A minibinder against the bifunctional ligase/repressor BirA

The starting design is a 90-residue minibinder that lays its first and fourth helices against BirA from Planctomycetes, or possibly a single domain of that protein. All structures and binding outcomes here are computational estimates, and none has been measured.

Target sequence: MPYERSYEIEQRLKAVLRCIATGSYSTPQIAEELGVSVPTVSRNVLALRERGHAIRSEKRGDGWRYVLEGTTGAEKDTPQPRKGAHA

Starting binder: SKEEERELLESFAYFKEEFEMRKDYFPEVKEMVKAIEKVNTYDLKSVERFKKELLKIMKRVEEPDVGQMFALFEYVVSKIIEYRRRELAQ

Here is the predicted structure of the unmutated complex.
Amino acid sequence: MPYERSYEIEQRLKAVLRCIATGSYSTPQIAEELGVSVPTVSRNVLALRERGHAIRSEKRGDGWRYVLEGTTGAEKDTPQPRKGAHA
Amino acid sequence: SKEEERELLESFAYFKEEFEMRKDYFPEVKEMVKAIEKVNTYDLKSVERFKKELLKIMKRVEEPDVGQMFALFEYVVSKIIEYRRRELAQ
């Protein structure tokens, strides 16, 4: 099957989404947790937004973070994690 | 290590391009591009001065996605400074 790269990309996207949904990671901490570069996280967030995840940037008291506002993305085939509905 | 340095400089280059693409849309990004043109990422003192300028510009950023881009870049710049400090300590 020609989709093995696709599987790896999907797993990374899911991992980034989980870190954002958890809400306890700064973006650099996401990169460290997943063993990827900061640009890779940046590109993955863009891909998640393209897939309909409502991810925005928010200024917090100690810096900027990604925040998941919910699961109301137009593409419903990846609507979870459930915690995104509470952002 | 040489791999760490390479990855940090590649990350720096990535954000340099991201800023270049947006410089005509956000005045803070244009300021950042001008500062990037002057930095020597191999010279600790140059990068330290650059970080001070980055932080000054970043305080004025209001657009959330631009602010996030600055914050990610600031992290990369900080790691470059840490790397250069380790080099000098040897």
């Amino acid at each position: 099957m020609p989709y093995e790269r696709s599987y790896e990309i999907e797993q990374r996207l899911k991992a980034v989404l989980r870190c954002i949904a958890t809400g306890s990671y700064s973006t650099p901490q996401i990169a460290e947790e997943l063993g990827v570069s900061v640009p890779t996280v940046s590109r993955n967030v863009l891909a998640l937004r393209e897939r309909g995840h409502a991810i925005r940037s928010e200024k917090r008291g100690d810096g900027w973070r990604y925040v998941l506002e919910g699961t109301t993305g137009a593409e419903k085939d990846t609507p979870q994690p459930r915690k995104g509905a509470h952002a | 290590s040489k791999e760490e340095e390479r990855e940090l400089l590649e990350s720096f280059a990535y954000f340099k391009e991201e800023f270049e693409m947006r410089k005509d849309y956000f005045p803070e990004v244009k300021e950042m591009v001008k500062a990037i043109e002057k930095v020597n990422t191999y010279d600790l003192k140059s990068v330290e001065r650059f970080k001070k300028e980055l932080l000054k510009i970043m305080k004025r950023v209001e657009e959330p996605d631009v602010g996030q881009m600055f914050a990610l870049f600031e992290y990369v710049v900080s790691k470059i400074i840490e790397y250069r400090r380790r080099e000098l300590a040897q």

From the binder's first helix, S11, Y14 and F15 gather around target P39. From the fourth, L72 and Y75 cover target T27, P28 and V38, Q68 lies against the strand residues S57, W64, R65 and Y66, and D65 forms a salt bridge with target R49. Each mutant carries one or more swaps in the binder and is compared with the template, the best design up to that point.

Y25->K appears inconsequential for predicted binding. Neither tyrosine nor lysine makes lasting contact with the target from this spot on the first helix. The starting design remains the template.

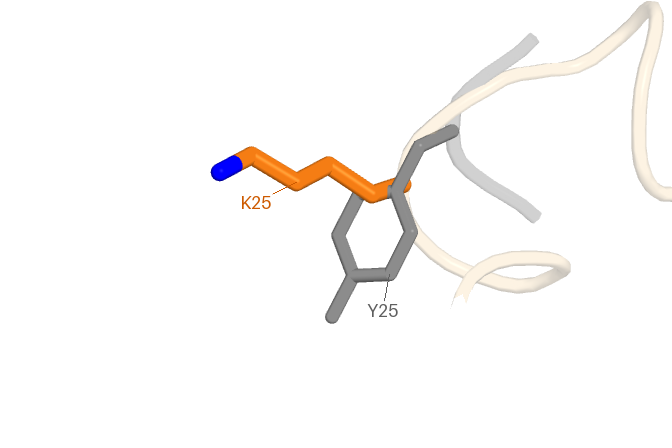
Y25->K, with no target residue near enough to draw; close-ups show the old side chain in gray, the new in orange and target residues in blue. Each close-up shows one of several predicted models, with close polar atoms joined by dashes; the description keeps to bonds found in a majority of the models.

Q68->R leaves predicted affinity greatly diminished. The glutamine fits against the target's strands and hydrogen bonds to the backbone of target R65. The mutant cannot be placed reliably, so its contacts are unknown, but a longer, positive side chain may be hard to accommodate near target R49 and R65.

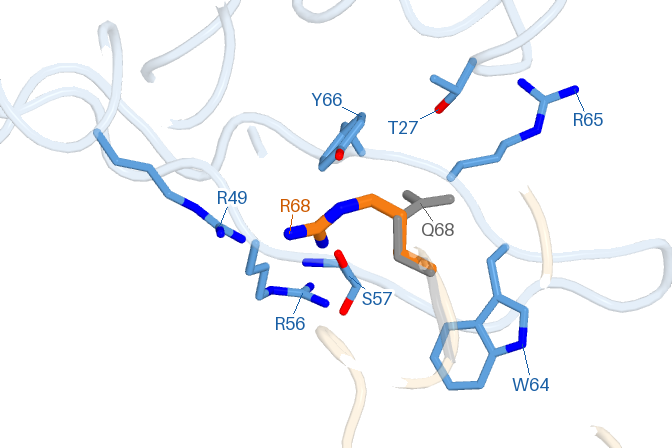
Q68->R laid onto the template's pose, with target R49, S57, W64, R65 and Y66.

F15->I renders the binder far less potent in the prediction. The phenylalanine rests on target V38 and P39, whereas the mutant yields no dependable model of the complex. Isoleucine is also hydrophobic, so the flat face and reach of the ring probably matter.

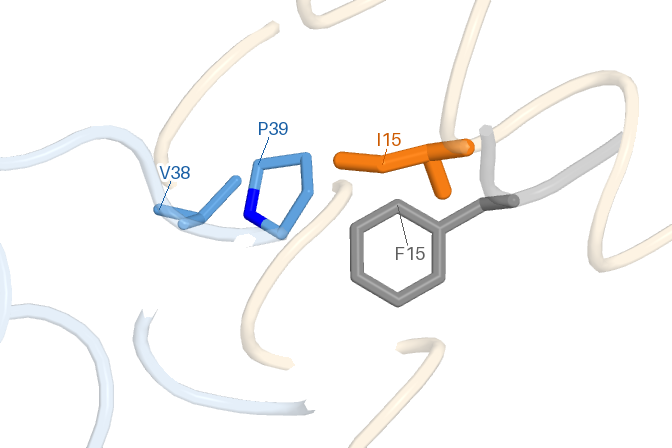
F15->I beside target V38 and P39.

With Y25->K/L72->N/Y75->F installed, the design is expected to prove a superior binder. N72 keeps the leucine's contacts with target T27 and V38 and adds hydrogen bonds to T27 and Y66. F75 still covers target P28 and V38, giving up the tyrosine's hydrogen bond to E32, and binder Q68 gains a bond to target S57. K25 stays clear of the target. An amide that satisfies nearby hydroxyls is a plausible source of the gain, though its effect is not isolated. All three swaps enter the template.

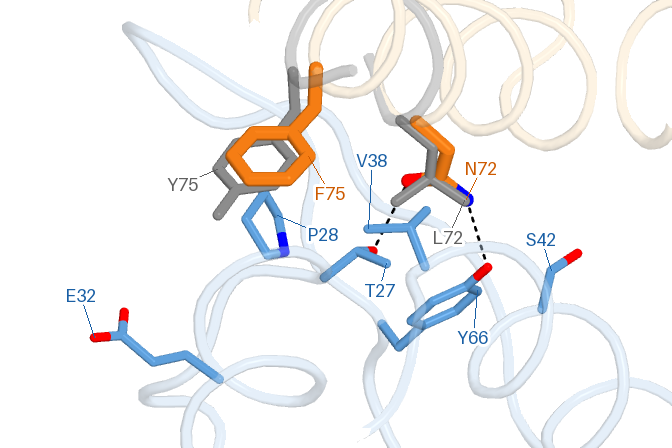
L72->N and Y75->F among target T27, P28, E32, V38 and Y66.

With K25->L/A71->V/N72->L, the modelled hold on the target loosens sharply. Leucine at 72 loses the hydrogen bonds to target T27 and Y66, and binder Q68 loses its bond to target S57. V71 meets target W64 as alanine did, and L25 is outside the interface. Lost polar contacts or crowding by valine could be responsible, and this mutant cannot separate them.

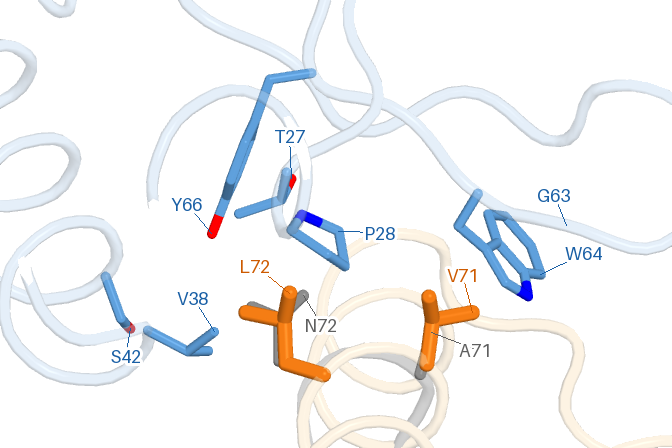
N72->L and A71->V near target T27, V38, W64 and Y66.

M69->R appears beneficial to predicted binding. The methionine has no persistent contact, and the arginine only grazes target L46, so the contacts do not explain the gain. R69 is carried into the template.

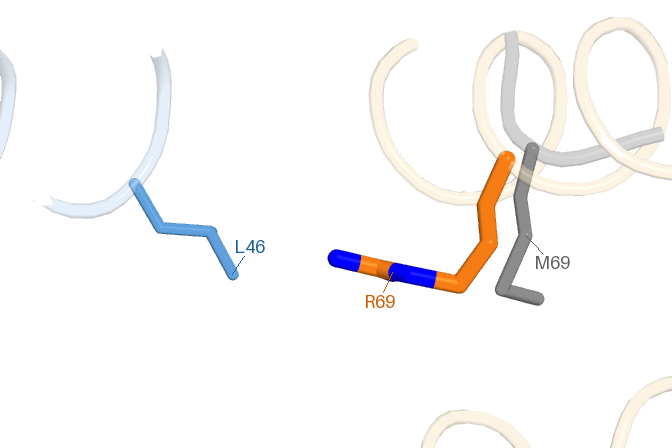
M69->R near target L46.

S11->D lowers predicted affinity relative to the template. Both side chains touch target P39, and no changed contact accounts for the decline. A carboxylate may be costly to shield from water beside a nonpolar ring. The serine stays.

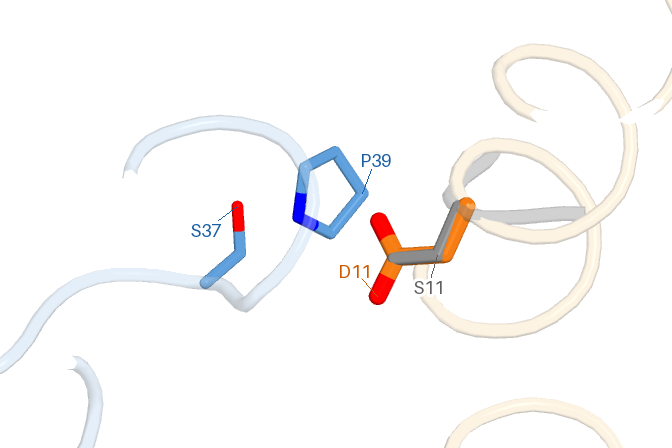
S11->D beside target S37 and P39.

Q68->H makes the binder more potent in the model. By now the glutamine hydrogen bonds to target T27 and S57 and lies against S57, W64 and Y66. Histidine preserves all of this and also touches target R65, while binder P64 picks up target W64. A compact ring with polar nitrogens seems to suit a site that offers both hydroxyls and aromatic surfaces. H68 joins the template.

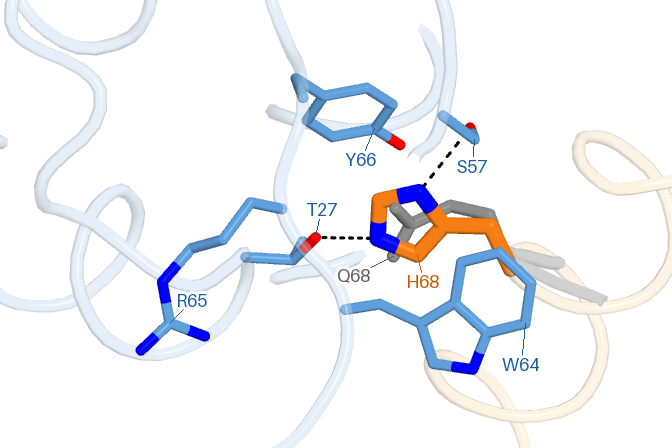
Q68->H among target T27, S57, W64, R65 and Y66.

With Y14->I/F15->I/E18->G in place, a far inferior binder is predicted. Y14 spans target P39, S42 and R43, hydrogen bonding to S42 and the R43 backbone, whereas I14 reaches only P39. I15 loses target V38, and G18 gives up a glancing contact with target L46. Binder V76 now meets target V38, but binder N72 loses its bond to target Y66. F15->I was very unfavorable alone in the starting design, and glycine may also weaken the helix, but their shares of the loss are unknown.

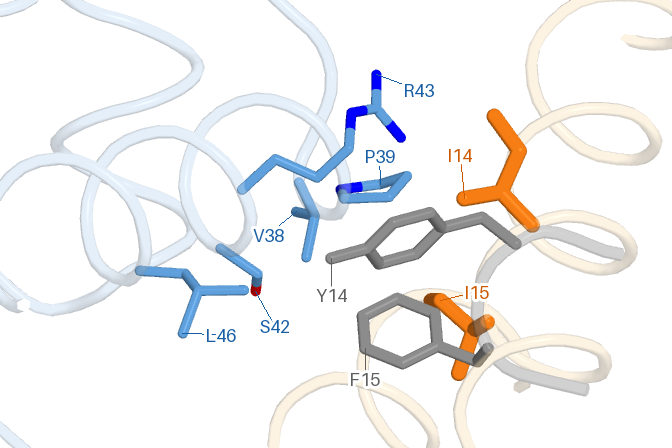
Y14->I and F15->I facing target V38, P39, S42, R43 and L46.

With F15->Y, the computed hold on the target is essentially unchanged. The ring keeps target V38 and P39 and now also touches and hydrogen bonds to S42. Binder N72 bonds to that serine too, but binder Y14 ceases to, so the new bonds may amount to an exchange of partners. The template keeps F15.

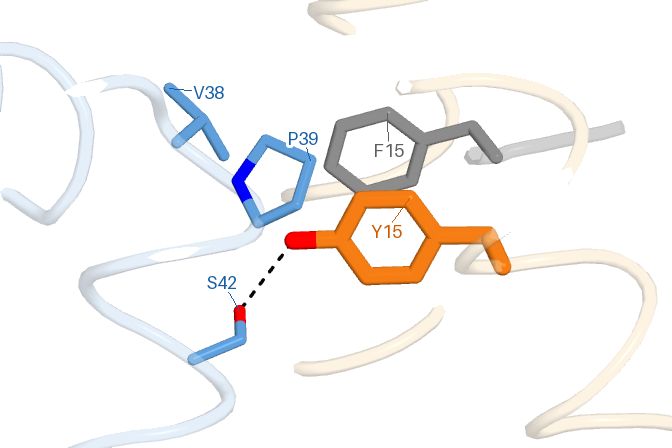
F15->Y with target V38, P39 and S42.

Y14->E/N72->V/F75->Y appears detrimental to predicted binding. E14 forms a salt bridge with target R43 but abandons P39 and S42. V72 touches only target T27, without hydrogen bonds, and Y75 covers target P28 and V38 as before. The binder shifts: its E7 reaches target S37 and P39 and its R69 bonds to target S42, while its F15 leaves target V38 and P39 and its P64 leaves target S57. The new contacts apparently do not repay the lost ones, and the swaps are not retained.

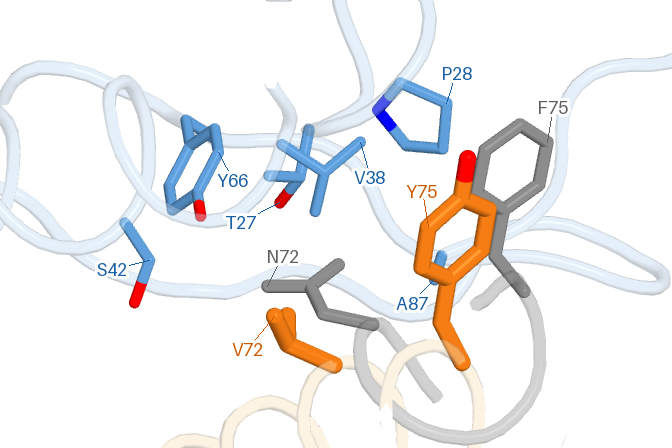
N72->V and F75->Y near target T27, P28, V38, S42 and Y66.

Y14->N/P64->F/H68->F brings a steep fall in predicted affinity. No trustworthy placement emerges for this mutant. Asparagine lacks the tyrosine's broad surface, F64 adds bulk where proline meets target S57 and W64, and F68 cannot hydrogen bond to target T27 or S57. Any of these could contribute.

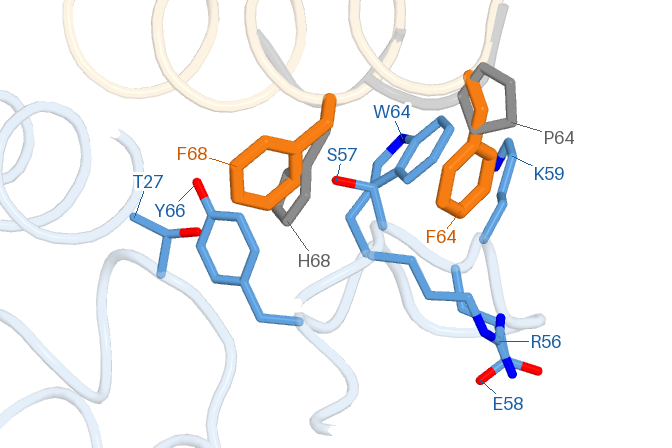
H68->F and P64->F laid onto the template's pose, with target T27, S57, W64 and Y66.

F15->Y/H68->T/R69->V is predicted to render the binder much less potent. T68 retains a bond to target S57 and contact with Y66 but loses T27, W64 and R65. V69 gives up the arginine's light touch on target S42 and L46. Y15 bonds to target S42 and the V38 backbone, and the exchange of partners at S42 recurs. Bonds from binder D65 to target S57 and from binder N72 to target Y66 also vanish. Since F15->Y alone made little difference, suspicion falls on the other swaps.

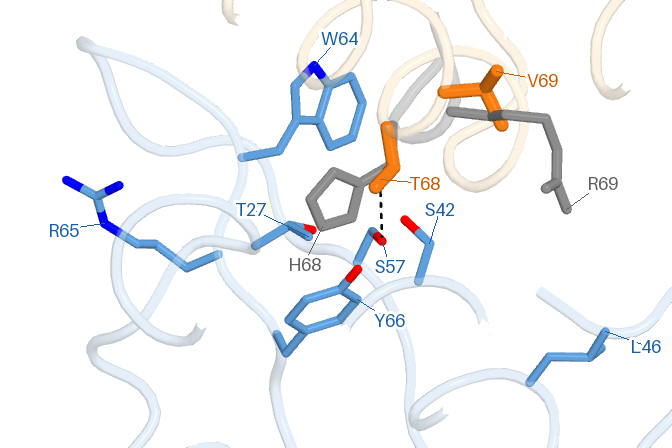
H68->T and R69->V with target T27, S42, L46, S57, W64, R65 and Y66.

With D65->W installed, the model gives a markedly inferior binder. Tryptophan lies against target V45, R49 and Y66, but it forfeits the aspartate's salt bridge with R49 and hydrogen bond to S57. Binder Y14 also parts from target S42. Added surface seems a poor substitute for a matched charge here.

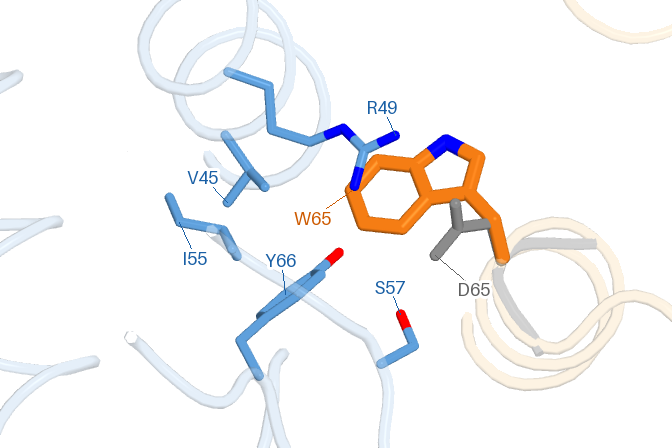
D65->W among target V45, R49, S57 and Y66.

With Y14->L, the predicted hold loosens. Leucine still touches target P39 and R43, and a backbone hydrogen bond links it to R43, but it loses S42 altogether. Binder R69 also comes close to the like-charged target R49. This single swap suggests that the tyrosine supplies more than hydrophobic bulk.

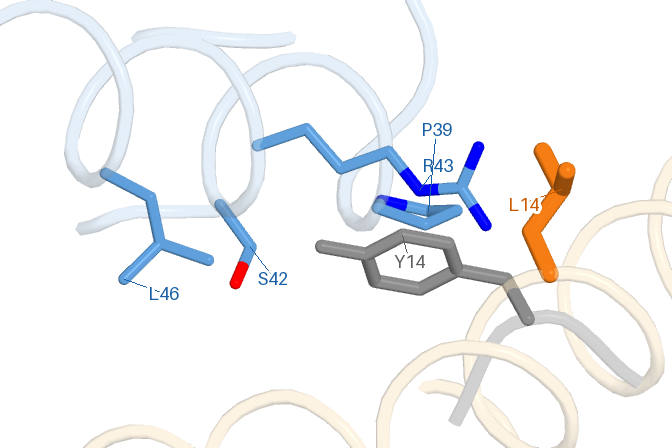
Y14->L facing target P39, S42, R43 and L46.

N72->D appears strongly detrimental to computed binding. Aspartate keeps its hydrogen bond and contact with target T27 but loses Y66 and V38. Binder P64 leaves target S57, and binder R69 again approaches target R49. Although similar in shape to asparagine, aspartate cannot donate a hydrogen bond, and its charge probably sits poorly in this partly nonpolar site.

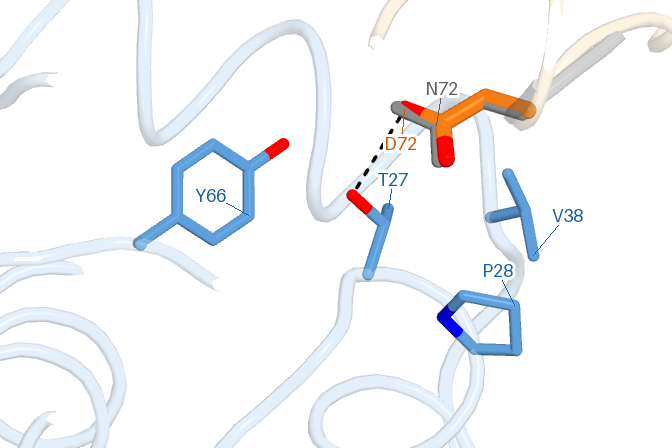
N72->D with target T27, P28, V38 and Y66.

N72->R greatly diminishes predicted affinity. The mutant has no reliable bound structure to inspect. A long, charged side chain is probably ill suited to the space where asparagine links target T27 and Y66, and the template stands.

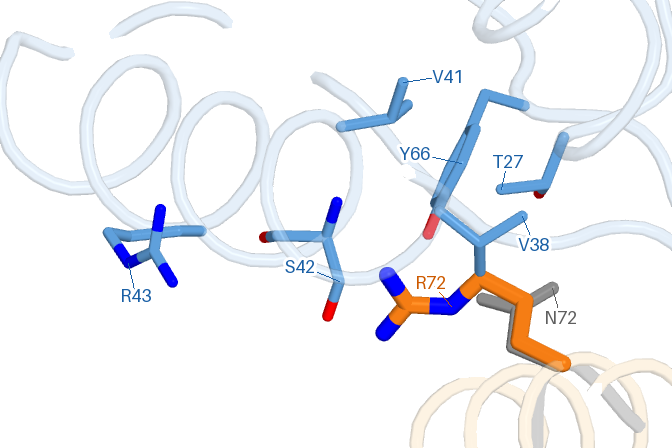
N72->R laid onto the template's pose, with target T27, V38, S42, R43 and Y66.

The best design overall is the template that emerged from Q68->H, carrying Y25->K/Q68->H/M69->R/L72->N/Y75->F. It is predicted to bind far better than the start, and its interface is modelled with confidence.

Final binder: SKEEERELLESFAYFKEEFEMRKDKFPEVKEMVKAIEKVNTYDLKSVERFKKELLKIMKRVEEPDVGHRFANFEFVVSKIIEYRRRELAQ

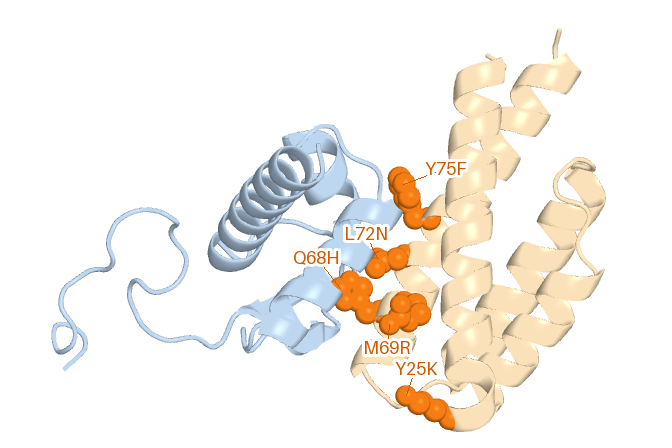
The final complex, with the target in pale blue, the binder in pale orange and side chains that differ from the start as orange spheres.

On the binder's first helix, the predictions favor aromatic rings over target V38, P39, S42 and R43: tyrosine at 14, and phenylalanine or tyrosine at 15. They disfavor leucine at 14, isoleucine at 15 and aspartate in place of serine at 11.

On the fourth helix, they favor aspartate at 65 to pair with target R49, histidine at 68 to bond to target T27 and S57 while lying against W64 and Y66, and a neutral amide at 72 to link target T27 and Y66. Binder P64, A71 and F75 complete the packing, though none was varied alone, and arginine is preferred to methionine at 69 for reasons that remain unclear. The swaps predicted to be most damaging on this helix put arginine at 68, either aspartate or arginine at 72, or tryptophan in place of the salt bridge at 65.